Target, a cupin domain-containing protein from Actinomycetes: MKSGEVFAALAAEIAHEAVEGEERVSGAPTTGSLEIGTTVDGAELGVWEITPGVVRDVEVDEVFVVLAGSATIEFADGRPAIDVSAGSVVRLDAGMRTTWTVHETLRKIYVLPPSAG

Starting design, a 77-residue minibinder: QKQREKEEKELLAEFKKALEKAAETGDKKDFYYARYLYKRMRYKGISAKKARAILDAAKKKGYEKPEVAELFKLFFQ

The predicted pose of the binder on its target:
Amino acid sequence: MKSGEVFAALAAEIAHEAVEGEERVSGAPTTGSLEIGTTVDGAELGVWEITPGVVRDVEVDEVFVVLAGSATIEFADGRPAIDVSAGSVVRLDAGMRTTWTVHETLRKIYVLPPSAG
Amino acid sequence: QKQREKEEKELLAEFKKALEKAAETGDKKDFYYARYLYKRMRYKGISAKKARAILDAAKKKGYEKPEVAELFKLFFQ
């Protein structure tokens, strides 16, 4: 993404692939992503999308903004589950073990901070 | 197309190297970095199938040490 350019994150077409293996808990969810760009300090921005189903993940440091859809995110460490939908802003920390129940196809903008290495 | 394939190849190689280091060291910081690379690859559209092949090979090798196997379960399920 170039300086001064607009990315149409809601309208962008995203190719999906099936969630397979241990990450799929139930249903037939699919995921896809597109890069938006990188900030001057190295954070990566993109769009991610998932269709209905139940999946599990081990998270990384990230902030995301939900553009569309809805999901419930459960945490293995016992903290309260969260419900997310359009307009939700969420911070996840590296190592969080999550289960996502996707109710409506969810599209988010993610910010992946640079790794210290 | 060829630029994208080159970037994919380089990132997959970096992921493999990071997993091998994590398995060798048994250090949580190396697993955090390997997980970061995995997520970054997925966000760049690299197929889960390609990443899983590398992960499965590393898991098999790392499971020879119980403490390393536990870390693989913790970070990669």
């Amino acid at each position: 993404m170039k300086s001064g350019e607009v990315f149409a994150a809601l309208a962008a077409e995203i190719a999906h692939e099936a969630v397979e293996g241990e990450e799929r808990v139930s249903g037939a969810p699919t995921t896809g992503s597109l890069e938006i760009g990188t900030t001057v300090d190295g954070a990566e921005l993109g769009v991610w999308e998932i269709t209905p189903g139940v999946v599990r993940d081990v998270e990384v440091d990230e902030v995301f903004v939900v553009l569309a859809g809805s999901a419930t995110i459960e945490f293995a460490d016992g903290r309260p589950a969260i419900d997310v939908s359009a307009g939700s802003v969420v911070r996840l920390d590296a190592g969080m073990r999550t289960t996502w129940t996707v109710h409506e196809t969810l599209r988010k903008i993610y910010v992946l901070p640079p790794s210290a290495g | 197309q060829k630029q994208r394939e080159k970037e994919e190849k380089e990132l997959l190689a970096e992921f493999k190297k990071a997993l091998e280091k994590a398995a060798e060291t048994g250090d949580k910081k190396d697993f955090y970095y390997a997980r970061y690379l995995y997520k970054r690859m997925r966000y760049k559209g690299i197929s889960a199938k390609k990443a899983r092949a590398i992960l499965d090979a590393a898991k098999k090798k790392g499971y020879e040490k119980p403490e390393v196997a536990e870390l693989f379960k913790l970070f990669f399920q």

The site spans strands and loops of the target and is rich in acidic residues, including E17, E23, E35, E44, D57, E59 and E62. Among them, target W48, V58, V60, Y110 and L112 offer nonpolar surface. The binder meets this site mainly through the tyrosines, arginines and lysines of helix 2.

All structures and binding effects here are computed estimates, untested by experiment. Each round makes replacements in the template, the best design so far.

## Round 1

Does Y33H+Y43S strengthen binding to the target?

Result: No, predicted binding gets far weaker, and no reliable pose emerges. In the template, binder Y33 rests on target S115 and G117, while binder Y43 lies against target W48, E62 and Y110 and hydrogen-bonds to E62 and K108. Serine probably cannot span that space, though either replacement could be responsible.

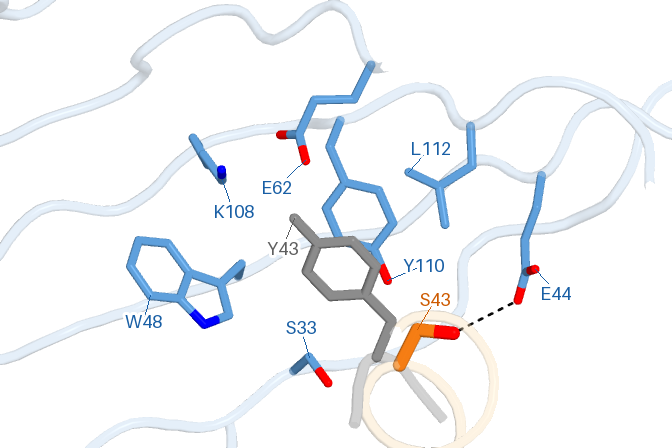
Y43S near target W48, E62, K108 and Y110, with the old side chain gray, the new one orange and target residues blue. Throughout, dashed lines are the polar contacts of just the one model drawn; a bond that most other predictions lack is treated as absent in the text.

## Round 2

Does the Y33N+R35F+Y43M variant lose or gain affinity relative to the template?

Result: It loses much of its predicted affinity, and its placement is uncertain. Besides changing both tyrosines, it removes the charge that pairs binder R35 with target D57. Methionine keeps position 43 hydrophobic but lacks the ring and hydroxyl. The individual effects cannot be separated.

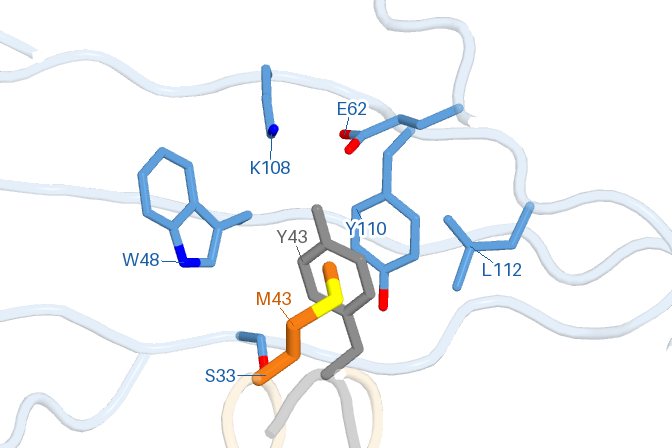
Y43M among target S33, W48, E62, K108 and Y110.

## Round 3

Is binding preserved, improved or reduced following K39N?

Result: Greatly reduced in the prediction, with no dependable pose. Binder K39 forms salt bridges with target D57 and E59 and leans on V60. Asparagine is shorter and neutral, so this acidic patch likely needs lysine's reach, its charge or both.

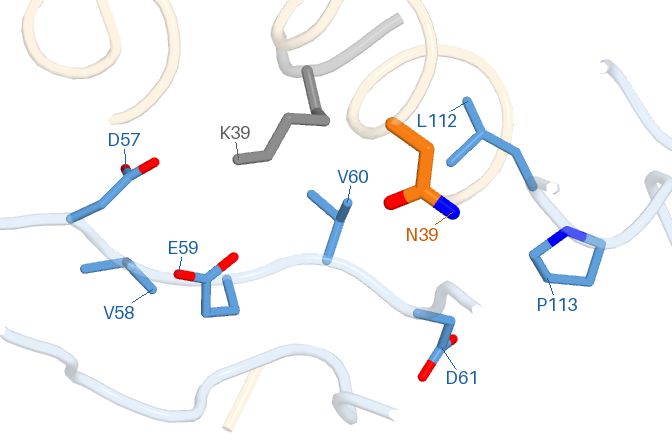
K39N beside target D57, V58, E59 and V60.

## Round 4

Does Y43W do anything to binding at all?

Result: Yes, it sharply weakens modelled binding, leaving no trustworthy pose. Tryptophan is aromatic but bulkier, and it lacks the hydroxyl suited to target E62 and K108. An aromatic ring alone appears insufficient at binder position 43.

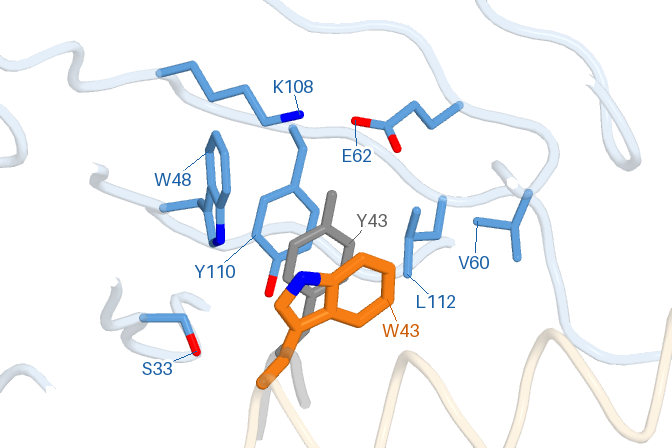
Y43W with target W48, V60, E62, K108 and Y110.

## Round 5

Does Y32M+K44Q make the binder hold the target more tightly?

Result: No, computed binding is far weaker, and the pose is unresolved. Binder Y32 normally sits against target A94, and binder K44 pairs with target E35 and E44. Losing either the ring or the positive charge could account for the drop.

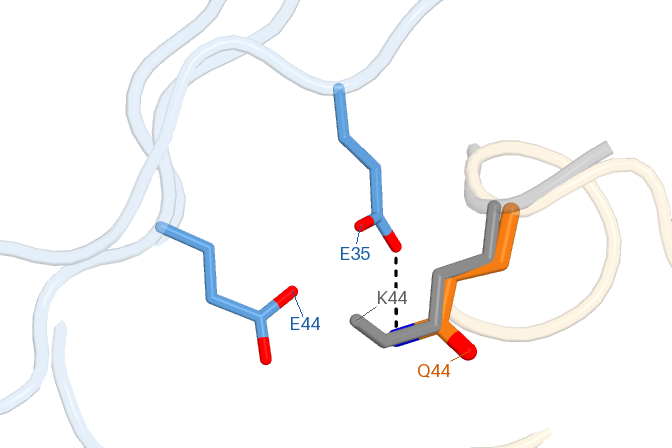
K44Q next to target E35 and E44.

## Round 6

Could you tell me whether I46V loses or gains affinity?

Result: It gains predicted affinity and becomes the template. This binder loop position makes no lasting target contact with either side chain. Elsewhere, binder E7 now lies near target E35, a pairing of like charges that should not help. The contacts do not explain the gain.

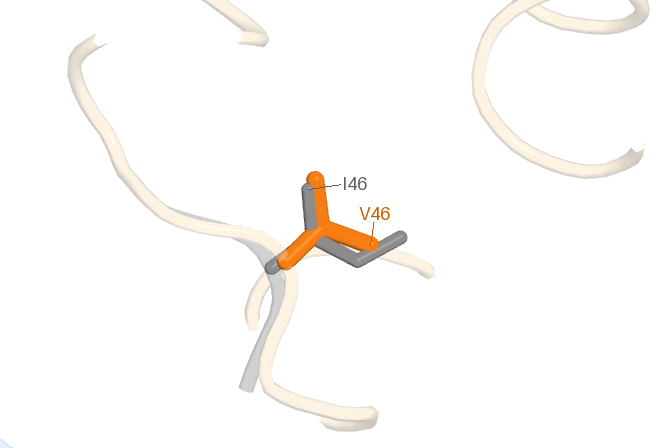
I46V, with no target residue close enough to draw.

## Round 7

Following V68A+L71R, is binding preserved, improved or reduced?

Result: Reduced, according to the prediction, so the template keeps only I46V. Both positions lie in binder helix 4, and neither steadily engages the target before or after. Giving up hydrophobic bulk might disturb the binder's own packing, but the interface offers no explanation.

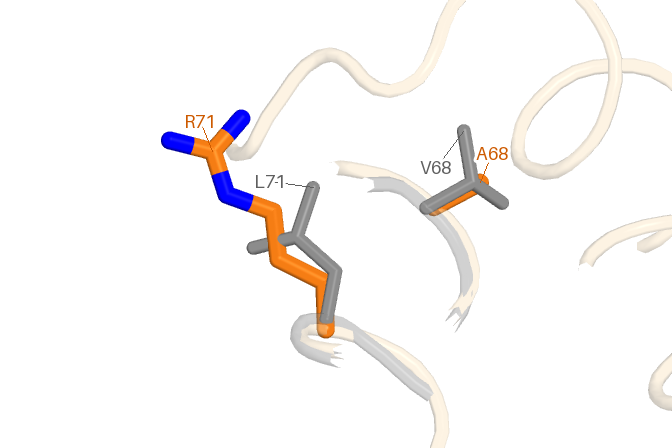
V68A+L71R, with no target residue in drawing range.

## Round 8

Does Y33S+K39N have any effect on binding?

Result: Yes, predicted binding is much weaker, with no convincing pose. The replacements remove the binder ring that meets target S115 and the charge that pairs with target D57 and E59. K39N was damaging alone in round 3, so little can be concluded about Y33S.

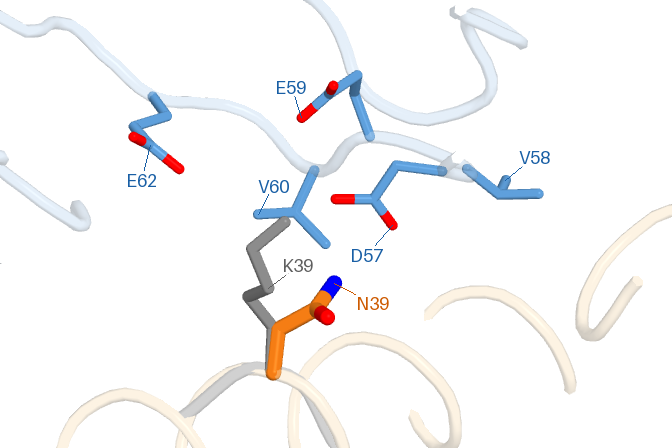
K39N laid onto the earlier design's pose, near target D57, E59 and V60.

## Round 9

Does A57E+V68A+L74E strengthen binding?

Result: No, predicted binding stays about the same, and the template is unchanged. Binder positions 57, in helix 3, and 68 have no persistent target contact in either design. In helix 4, binder L74 has a backbone hydrogen bond to target R97, whereas E74 only grazes target V58 and R97. That bond may be dispensable, or opposing effects may cancel.

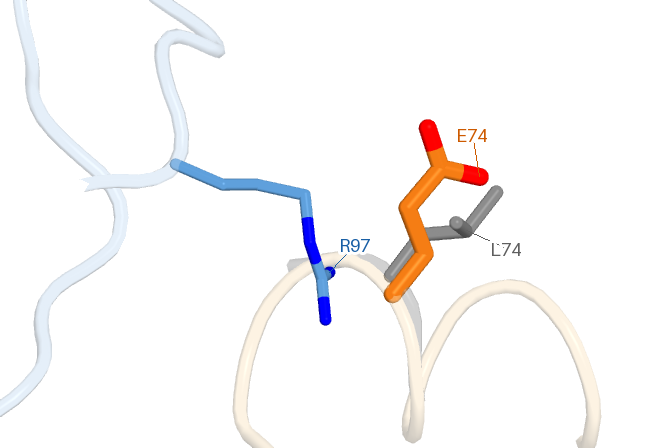
L74E beside target R97.

## Round 10

Does A22L+V68A+A69R lose or gain affinity against the template?

Result: It gains computed affinity, and all three replacements are carried forward. Position 22 in helix 1 and positions 68 and 69 in helix 4 make no sustained target contact. However, helix 2 gains packing: binder F31 against target V58, binder Y32 against target G95, and binder Y33 against target A116. This suggests an indirect adjustment of how the helix sits, which cannot be credited to any one replacement.

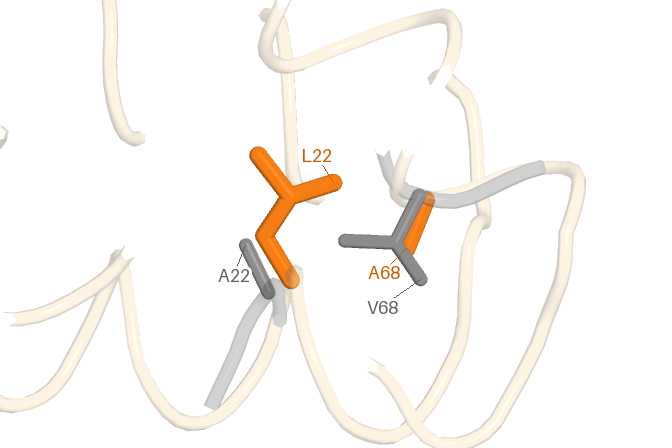
A22L+V68A, with no target residue near enough to show.

## Round 11

Is binding preserved, improved or reduced with K44R+A48T+Q77D?

Result: Greatly reduced, as modelled. Binder R44 keeps the salt bridges to target E35 and E44, and the binder's terminal D77 gains one to target R97 while resting on R56. But in helix 3, T48 loses the backbone hydrogen bond that A48 makes to target E17. Binder R42 also switches from target E17 to E23, and binder Y33 leaves target A116. Releasing E17 may outweigh the new contacts, though no replacement is tested alone.

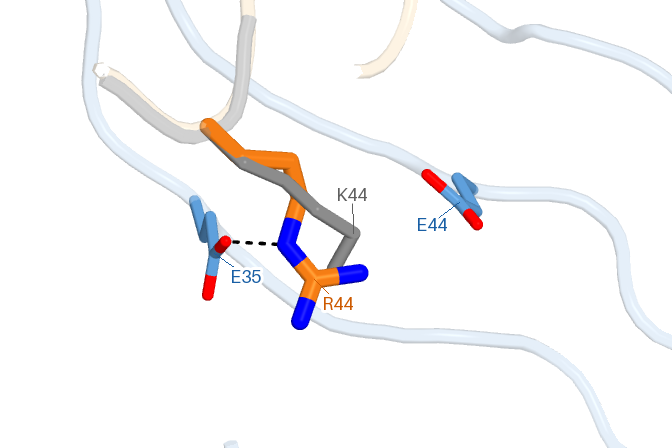
K44R with target E35 and E44.

## Round 12

Does L74W change binding at all?

Result: Yes, it is predicted to weaken it severely, and the binder cannot be placed reliably. Binder L74 only brushes target V58 and R97 in this template, so lost contacts explain little. The large indole may crowd the interface edge or the binder itself.

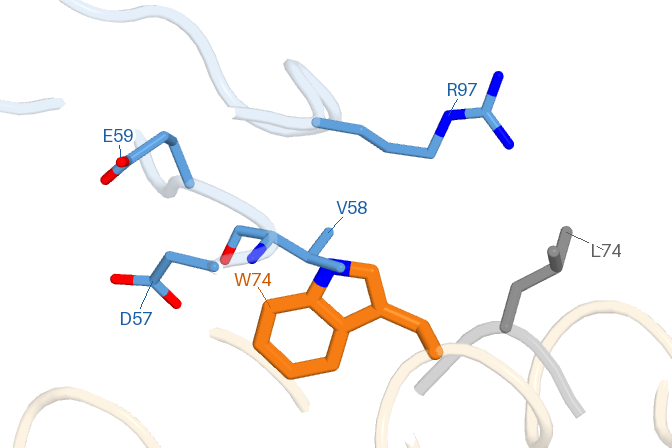
L74W superimposed on the earlier design's pose, near target D57, V58, E59 and R97.

## Round 13

Does Q1N+L74E strengthen binding to the target?

Result: Yes, predicted binding strengthens, and both replacements join the template. Binder residue 1 has no stable target contact either way. E74 keeps a faint touch on target V58 and loses the one on R97, so there is no salt bridge to credit. The contacts leave the gain unexplained, and L74E was also part of the neutral combination in round 9.

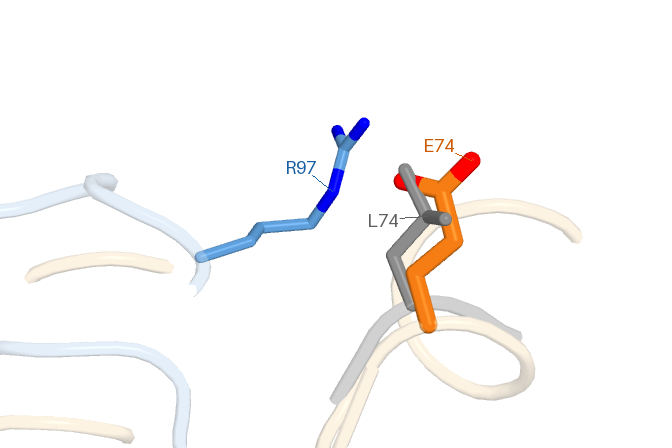
L74E shown with target R97.

## Round 14

Is affinity lost or gained in the R42N+Y43F variant?

Result: Much of the predicted affinity is lost, and no clear pose remains. Binder R42 forms a salt bridge with target E17, which asparagine cannot make. Phenylalanine keeps the ring at position 43 but cannot hydrogen-bond to target E62 and K108. Either loss could be decisive.

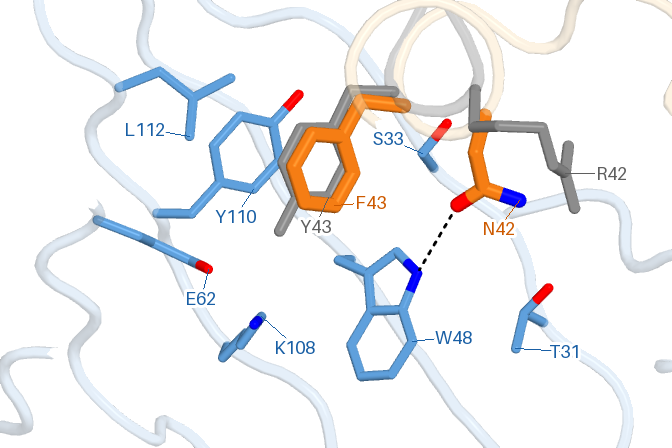
R42N+Y43F near target T31, S33, W48, E62 and K108.

## Round 15

Does R35F+Y38N leave binding preserved, improved or reduced?

Result: Sharply reduced by prediction, with the pose in doubt. Binder R35 pairs with target D57 and hydrogen-bonds to the V58 backbone, while binder Y38 hydrogen-bonds to target E23. Phenylalanine offers no such polar chemistry, and asparagine may be too short to reach E23.

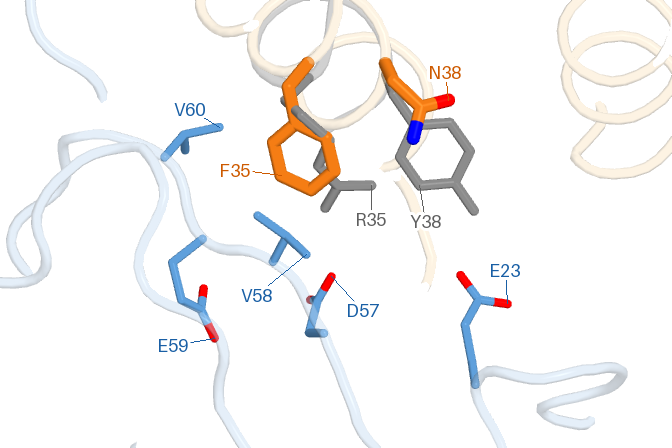
R35F+Y38N with target E23, D57 and V58.

## Round 16

Does Y33I+K39H do anything to binding?

Result: Yes, it greatly weakens computed binding. Binder I33 loses the tyrosine's packing along target S115, A116 and G117. Binder H39 still meets target V60 and hydrogen-bonds to D57 and the V58 backbone, but the salt bridges to D57 and E59 are gone.

Elsewhere, binder Y36 gains hydrogen bonds to the target backbone at P113 and S115, and binder Y38 settles against target E23. Binder Y32 and R42, however, let go of target A94 and E17, respectively. The new contacts apparently cannot make up for the lost charge pairing and packing.

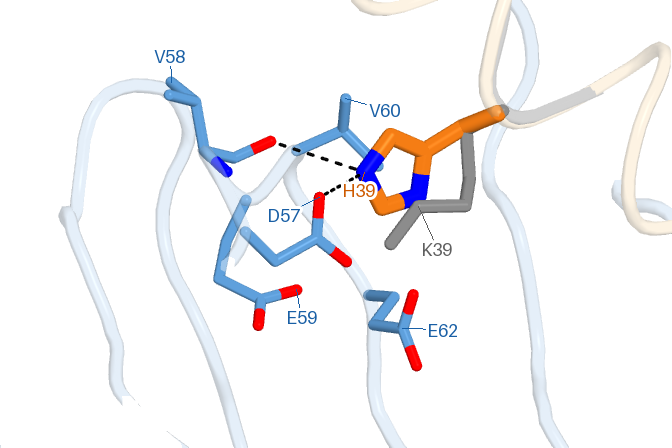
K39H beside target D57, V58, E59 and V60.

## Round 17

Does Y43E make binding stronger?

Result: No, modelled binding is far weaker, without a credible pose. Glutamate could in principle pair with target K108, but it would bring negative charge near target E62 and give up the ring's packing against W48 and Y110. As with Y43W, the result suggests a specific fit for tyrosine.

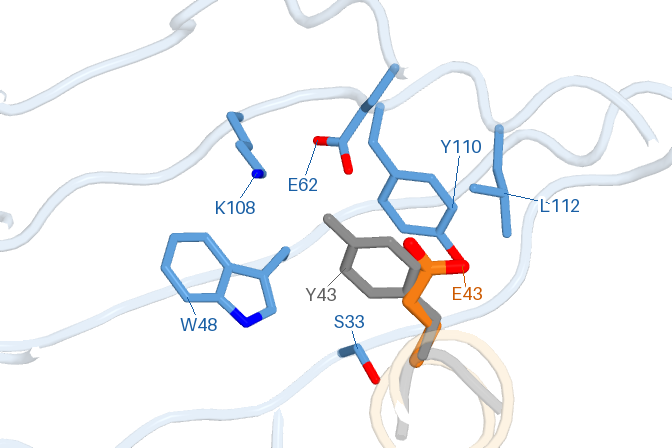
Y43E placed on the earlier design's pose, among target W48, E62, K108 and Y110.

## Round 18

Would F31Y lose or gain affinity relative to the template?

Result: It loses a great deal of predicted affinity, so the template stands. Binder F31 sits against target V58, whereas Y31 hardly reaches it. Binder Y36 also loses contact with target P114, and binder F76 with target E22. The added hydroxyl may be poorly accommodated, shifting the binder across the site.

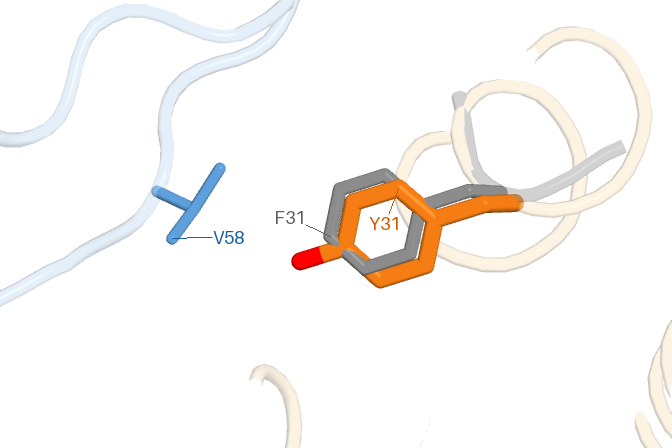
F31Y next to target V58.

## The resulting design

The best design is the template from round 13, carrying Q1N+A22L+I46V+V68A+A69R+L74E. It is predicted to bind far better than the start, and its interface is modelled with confidence.

Final sequence: NKQREKEEKELLAEFKKALEKLAETGDKKDFYYARYLYKRMRYKGVSAKKARAILDAAKKKGYEKPEARELFKEFFQ

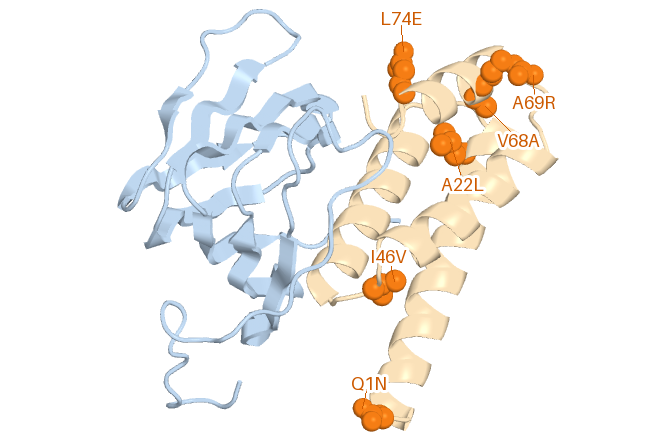
The whole final complex, with the target pale blue, the binder pale orange and side chains that differ from the start as orange spheres.

## What does this target want from a binder?

The predictions favor a helix that presents long, positive side chains to the target's acids. Binder R35 meets target D57, K39 meets target D57 and E59, R40 meets target E44, R42 meets target E17, and K44 meets target E35 and E44. The evidence is firmest for K39, the only one replaced alone.

They also favor tyrosine at binder position 43, combining packing against target W48 and Y110 with hydrogen bonds to E62 and K108, and phenylalanine at position 31 against target V58. Binder Y32, Y33 and Y36 cover the target loops around A94 and S115, Y38 reaches target E23, and the A48 backbone holds target E17, though their separate contributions are untested.

The predictions argue against shortening or neutralizing the basic side chains, replacing Y43 even with another aromatic residue, adding a hydroxyl at position 31, or placing tryptophan at 74. The predicted gains all come from positions with little or no target contact, which favors keeping the helix 2 face intact while varying its surroundings.